# A nanobody against an XRE family regulator

The binder covers a helical stretch near the start of the target, the loop that follows it, and a neighbouring patch from further along the chain. The target is an XRE family transcriptional regulator from Eubacteriales, possibly just one domain of it. All structures and binding outcomes here are computed, and none is measured.

Target: MKESFSKKAVGERLKGFRLSMHMTQKEFAEEMHWDVNTYRKIETGCSLLTSDKAQMLYDKYEIDITYLLTGNKPDFDNHLRQLWLTASRVEKKLILARLISYVEEML

Starting nanobody: QVQLAESGGGLVQPGGSLRLSCSASGGYDEIVGVGWYRQAPGKQRELVASIGSELFGATNYADSVKGRFTISRDNVEKRVYLEMNNLKPEDTAVYYCNAVTFSAEYWGQGTQVTVSS

Backbone model:
């Protein structure tokens, strides 16, 4: 059974985010204006990441809060599938043109 | 075991542009973040920019390079890029690629960037 909602799992994902920023626990806590010892406990799963702290992370970094708290990523492909299944042939051509333009801008 | 190789350094005039590349081999999927550091003679190594894996997604920039430098990631080619625009003499340094996993960090050999008229 996957415990993706546990304090330990949340703390591990938060650690991954901090490491991706190339910050130590002290540096990260200081950037957030949090107590370093409290932050360390959150990261190890000994303390809960409270909703106000999760909001602060979103406000500063625009992190994926759903992923952080639950382990689930948004399913963008389901949104595209629903648009495609309900679209007319003309609308399908418009969707494809927008997707191609988007990909070209990212290249 | 992750191995990193930098390229793209060189000599450029002030206001010019360079694109640094960091390629990773071995263990790419374990990398949670890649950062570019620089070290000028007589100074401490400093973080210039970092980018997280697709799962973590955040970018971070030193104040001195915001608006001029852009970090990006290519997961297919297993490369991270630093696009440096509007270069200034104070950007002169050896630039190092750094990769972080949950258990270790890895450094490249460095590439020299020199901004001089």

Numbering is sequential along each chain rather than following an antibody scheme. Residues belong to the binder unless marked as the target's.

At the start, V32 in CDR1 and F102 in CDR3 rest on target L19. In CDR2, F56 lies across target G16, F17, S20 and Y67. Target H22 sits among Y37, L47, S50, N98 and V100. Each step edits the working design, meaning the best one so far.

## The CDR loops along the target helix

Q: Does G33->S/F56->L undermine what the working design already does well?

A: Yes, predicted binding falls. G33 in CDR1 only grazes target S20 and H22, while F56 offers a broad ring that leucine cannot reproduce. Losing that ring may matter, but the variant has no reliable placement and the two edits cannot be separated.

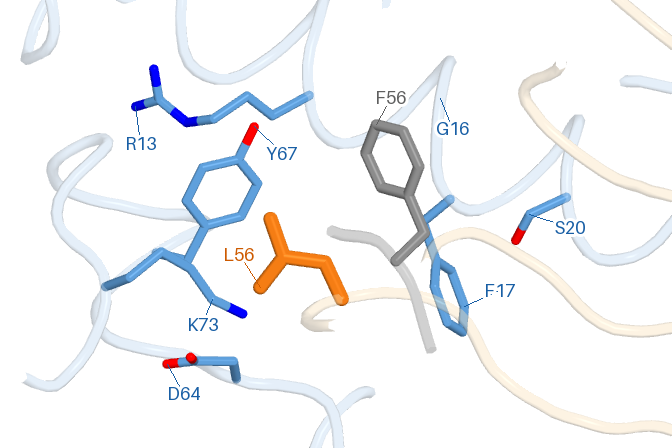
F56->L is overlaid on the earlier pose near target G16, F17, S20 and Y67, with the old side chain gray, the new one orange and target residues blue. Each close-up shows one of several predicted models, with close polar atoms joined by dashes; the text counts only contacts that most of the models share.

Q: Is it true that I51->S/T101->F would leave binding unaffected?

A: No, binding is predicted to drop. I51 in CDR2 just brushes target S20, and T101 in CDR3 brushes target L19. Such light contacts do not explain why the variant's position becomes uncertain. Serine may weaken the binder's own core, which position 51 usually supports.

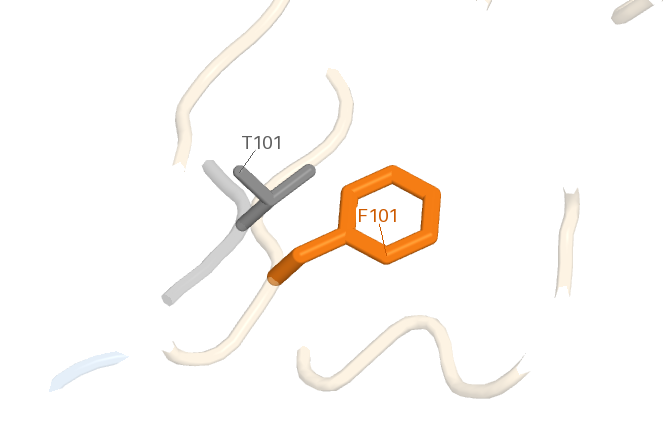
T101->F is shown, with no target residue close enough to draw.

Q: Where does F56->Y/A58->G land relative to the working design?

A: Above it in predicted binding, so both CDR2 edits are kept. Y56 retains target G16, F17 and Y67 and exchanges target S20 for R13. G58 gives up alanine's contacts with target F17 and M21, and N60 also leaves target M21. A ring with a polar tip may suit the arginine and tyrosine here, though glycine's flexibility could also contribute.

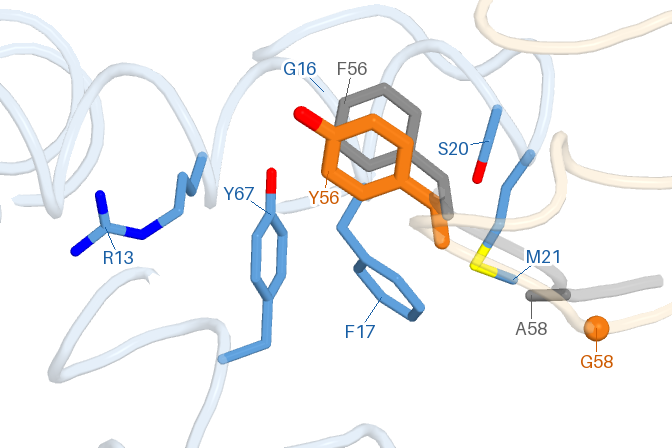
F56->Y/A58->G is shown with target R13, G16, F17, S20, M21 and Y67.

Q: What is the verdict on S50->I/F102->W: a help, a hindrance, or neither?

A: A predicted hindrance. S50 in CDR2 lightly touches target S20, M21 and H22, and F102 lies against target K15, G16 and L19. Both replacements are larger and could crowd their sites, but no dependable complex emerges to show this.

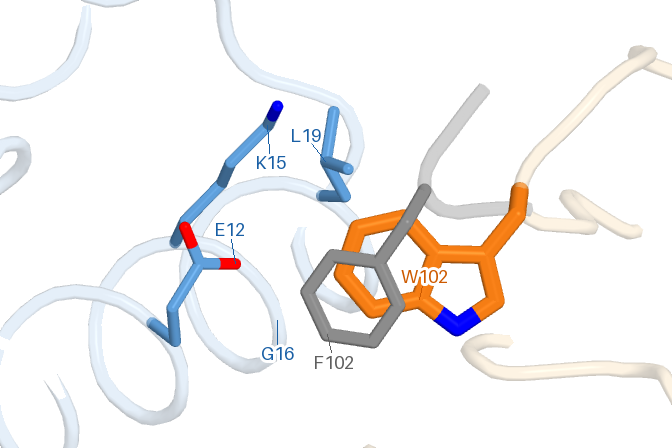
F102->W is shown beside target E12, K15, G16 and L19.

## Around target S20 and H22

Q: Does S50->I/I51->Y undermine the working design?

A: Yes, predicted binding falls sharply, and the binding position is unresolved. These adjacent CDR2 residues both skim target S20. Removing the serine hydroxyl while enlarging both side chains may distort this stretch.

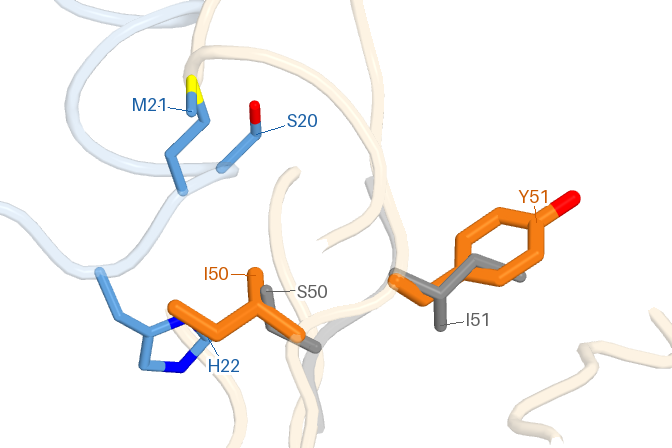
S50->I/I51->Y is overlaid on the earlier pose beside target S20, M21 and H22.

Q: Is it true that V34->I/G57->K would leave binding unaffected?

A: No, predicted binding rises, and both edits carry forward. I34 in CDR1 grazes target H22 as valine did, while K57 in CDR2 loses glycine's faint touch on target S20. The gains appear elsewhere: S50 now hydrogen-bonds to target H22 and the target S20 backbone, and the G58 backbone bonds to target S20. The pair may help indirectly by settling CDR2.

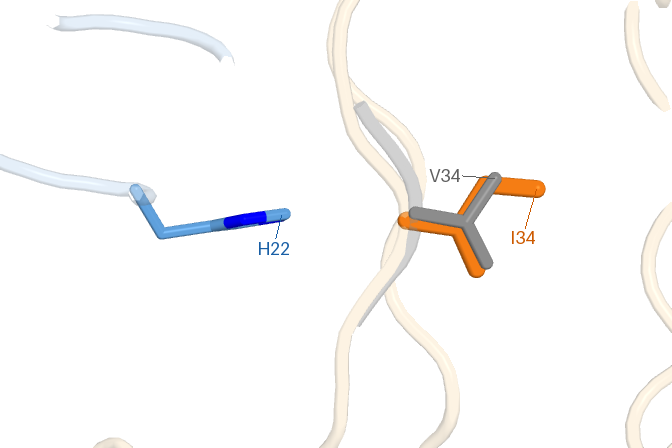
V34->I is shown next to target H22.

Q: Where does V100->A/E105->D land relative to the working design?

A: Above it in the prediction, and this CDR3 pair is retained. A100 keeps valine's contact with target H22 but lets go of target L19. Position 105 makes no lasting contact with either side chain. V32 also leaves target G16, and the G58 hydrogen bond disappears, so the contacts do not explain the gain.

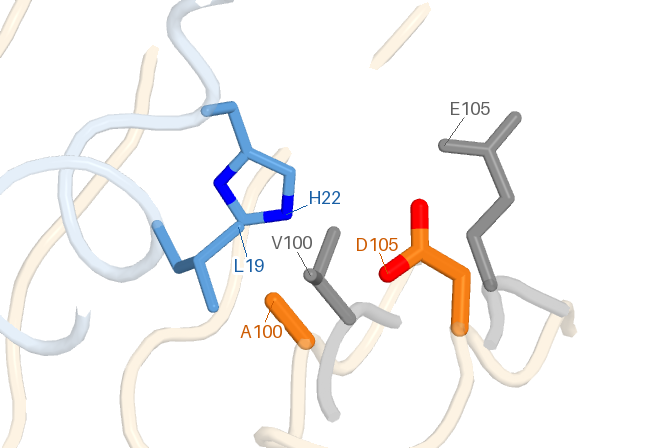
V100->A/E105->D is shown with target L19 and H22.

Q: Is G35->Q/T101->L a help, a hindrance, or neither?

A: A large predicted hindrance. G35 in CDR1 scarcely touches target H22, whereas Q35 presses against it and hydrogen-bonds to the target S20 backbone. L101 loses threonine's light touch on target L19.

The binder shifts: Y37 bonds to target H22, and T59 and N60 reach target Y61. However, S50 loses its hydrogen bonds and L47 leaves target H22. Glutamine seems to gain its contacts by displacing a more favorable arrangement.

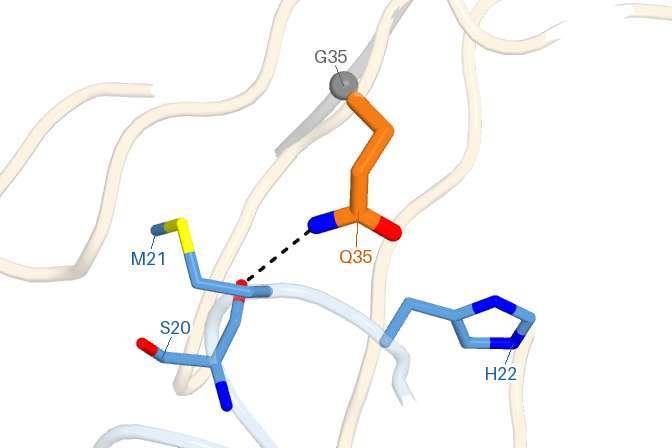
G35->Q is shown with target S20, M21 and H22, the old binder overlaid on the new pose.

Q: Does V32->L/G35->Q undermine the working design?

A: Yes, severely in the prediction, with no trustworthy placement. Leucine lengthens the CDR1 side chain resting on target L19, and glutamine again adds bulk beside target H22. The recurring glutamine is a suspect, but this pair cannot isolate it.

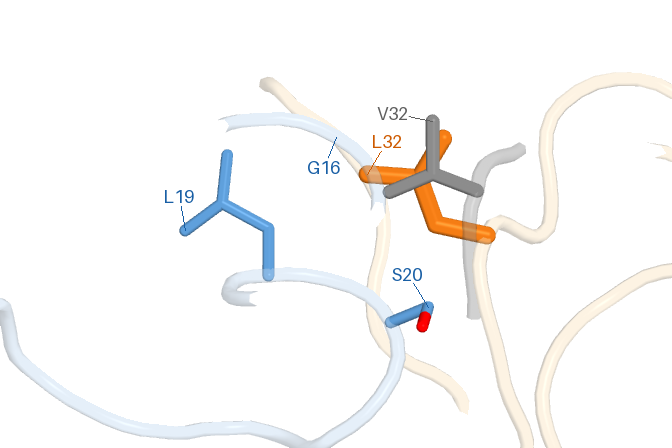
V32->L is shown near target G16, L19 and S20.

Q: Is it true that I51->P/N98->L would leave binding unaffected?

A: No, predicted binding drops steeply, and the docking becomes uncertain. N98 in CDR3 lies against target H22 and hydrogen-bonds to it, a bond that leucine's side chain cannot make. Proline at 51, near target S20, also removes a backbone hydrogen-bond donor from the strand. Either could be costly.

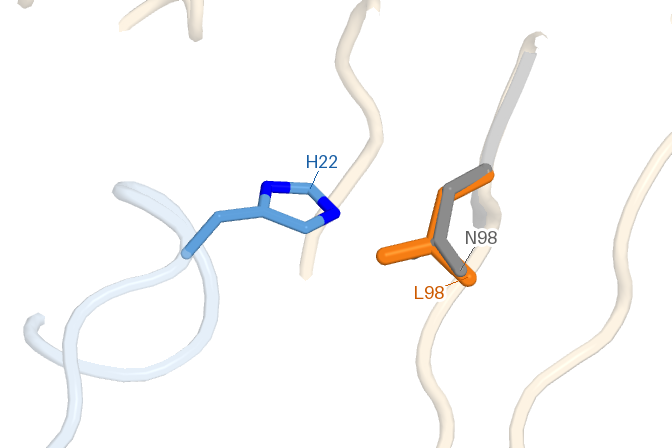
N98->L is overlaid on the earlier pose beside target H22.

Q: Where does I34->S/I51->F land relative to the working design?

A: Far below it in predicted binding, without a settled pose. The two isoleucines only brush target H22 and S20, respectively. Both positions usually face into a nanobody's core, so shrinking one and enlarging the other may disturb the support beneath the loops.

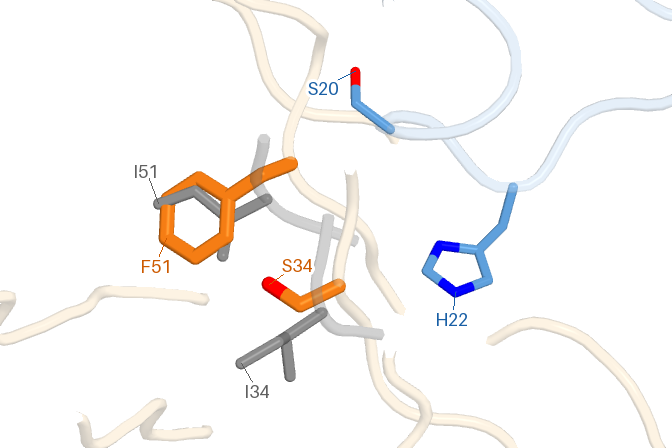
I34->S/I51->F is overlaid on the earlier pose near target S20 and H22.

Q: What is the verdict on V32->I/S50->K?

A: A major predicted hindrance. I32 keeps target L19 and adds S20. K50 keeps only target M21, losing serine's hydrogen bonds to target S20 and H22.

The binder shifts, with T59 and N60 reaching target Y61 and D105 bonding to target H22. Meanwhile, L47 leaves target H22, Y56 loses a hydrogen bond to target Y67, and N60 loses one to the target M21 backbone. Lysine is probably too long for the serine's niche.

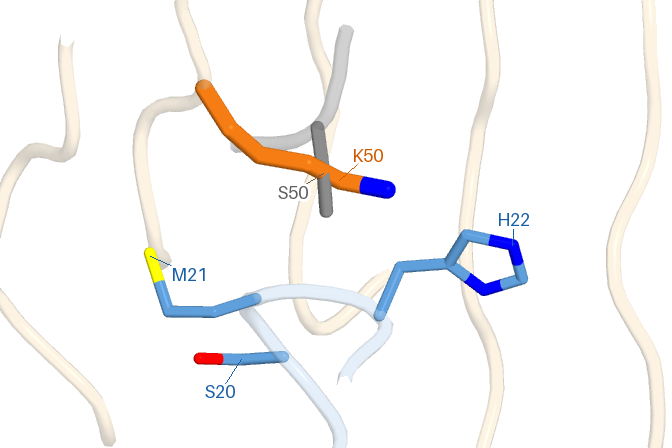
S50->K is shown with target S20, M21 and H22.

Q: Does G35->Q alone undermine the working design?

A: Yes, predicted binding falls sharply, and the binder cannot be placed with confidence. This edit is therefore enough to cause a large loss. Glycine hardly touches target H22, but its lack of a side chain likely leaves room for the histidine.

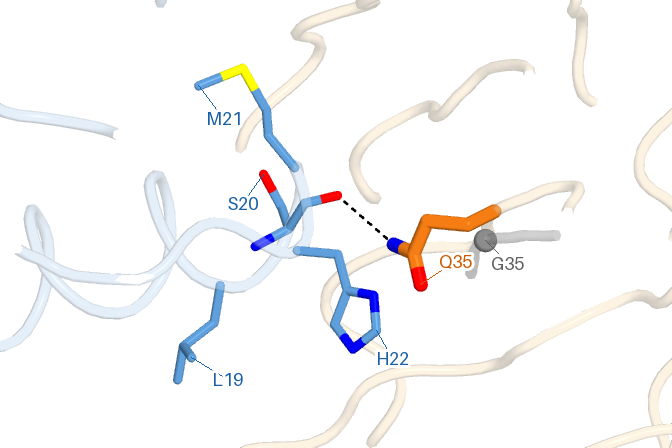
G35->Q is shown beside target L19, S20, M21 and H22.

Q: Is it true that S50->N/T101->I would leave binding unaffected?

A: No, a large drop is predicted, with no clear pose. Asparagine is polar but longer than serine, so it may not reproduce the bonds to target S20 and H22. Isoleucine also removes the T101 hydroxyl near target L19, so the cause remains uncertain.

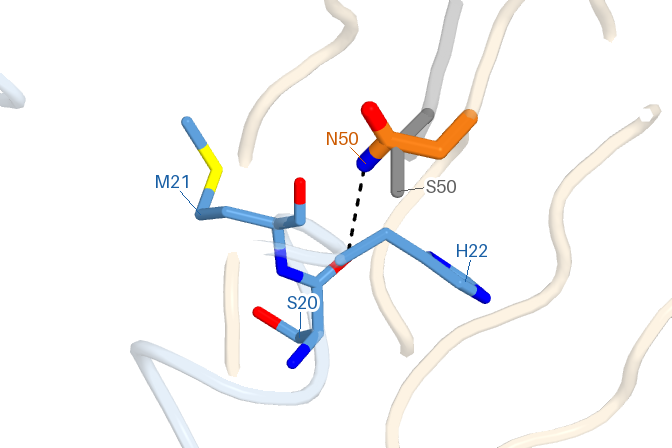
S50->N is shown near target S20, M21 and H22.

## CDR2 and the patch around target Y67

Q: Where does V32->I/Y56->F land relative to the working design?

A: Far below it in predicted binding. I32 extends from target L19 to G16 and S20, while F102 loses target E12 and K15. F56 trades target R13 for S20 and cannot keep tyrosine's hydrogen bond to target Y67. This fits a useful role for the hydroxyl, although I32 appears in both this loss and an earlier one.

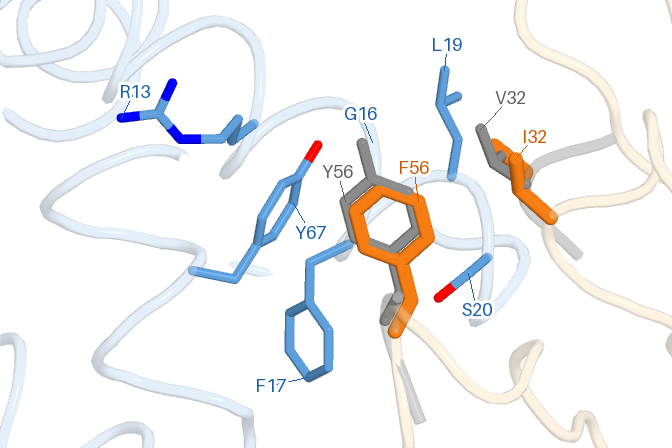
V32->I/Y56->F is shown with target R13, G16, F17, L19, S20 and Y67.

Q: Is L55->Y/T59->R a help, a hindrance, or neither?

A: A hindrance, by prediction. L55 rests against target Y67 and K73, but Y55 keeps only the lysine, and neighbouring Y56 loses its bond to target Y67. R59 skims target M21 as threonine did. The larger ring may unsettle this part of CDR2.

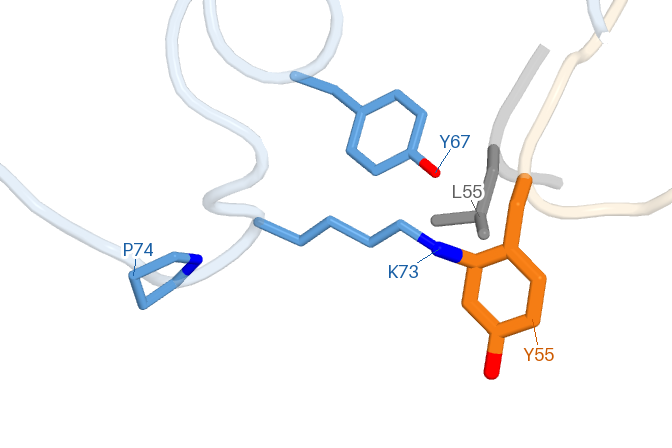
L55->Y is shown beside target Y67, K73 and P74.

Q: Does S53->N undermine the working design?

A: No, it builds on it: predicted binding improves, and the edit is kept. Neither side chain at this CDR2 position holds a contact with the target, so the contacts offer no explanation. An effect on loop shape is possible.

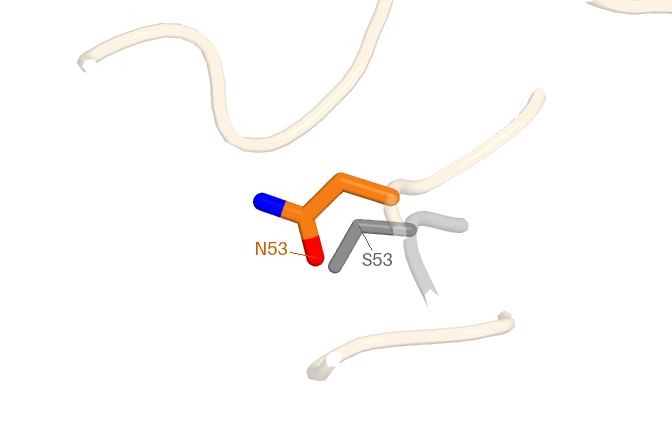
S53->N is shown, with no target residue near enough to draw.

## The interface as a whole

The best design carries V34->I/S53->N/F56->Y/G57->K/A58->G/V100->A/E105->D. Its predicted binding is far better than the start's, and the modelled interface is moderately confident.

Final nanobody: QVQLAESGGGLVQPGGSLRLSCSASGGYDEIVGIGWYRQAPGKQRELVASIGNELYKGTNYADSVKGRFTISRDNVEKRVYLEMNNLKPEDTAVYYCNAATFSADYWGQGTQVTVSS

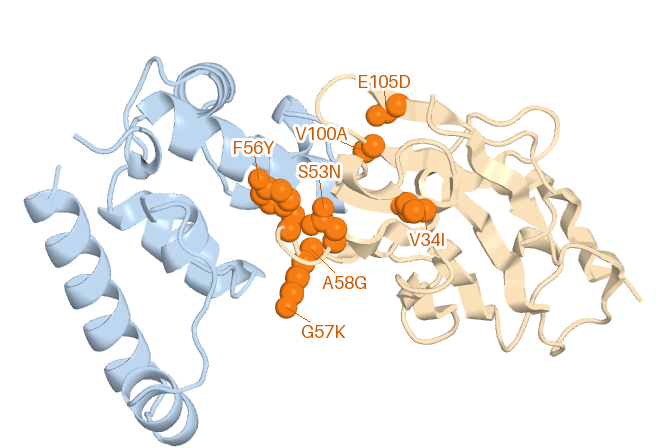
The final complex shows the target in pale blue and the binder in pale orange, with side chains that differ from the start as orange spheres.

The predictions favor a roomy site for target H22, with polar partners. Y37, L47 and A100 line it, S50 and N98 hydrogen-bond to the histidine, and glycine at 35 appears to leave it space. S50 and N60 also bond to the backbone of target S20 and M21, respectively.

Along the helix, they favor an aromatic ring on either side of target G16. Y56 covers target R13 and F17 and bonds to target Y67, while F102 spans target E12, K15 and L19. Modest aliphatic side chains complete the surface, with V32 on target L19 and L55 on target Y67 and K73.

The clearest thing to avoid is glutamine at 35. The predictions also disfavor variants that enlarge V32, S50, L55, T101 or F102, replace I51, or remove the polar groups of Y56 or N98, though all of those edits come paired with others. Extra contacts are not enough in these models if they displace the hydrogen bonds around target H22 and Y67.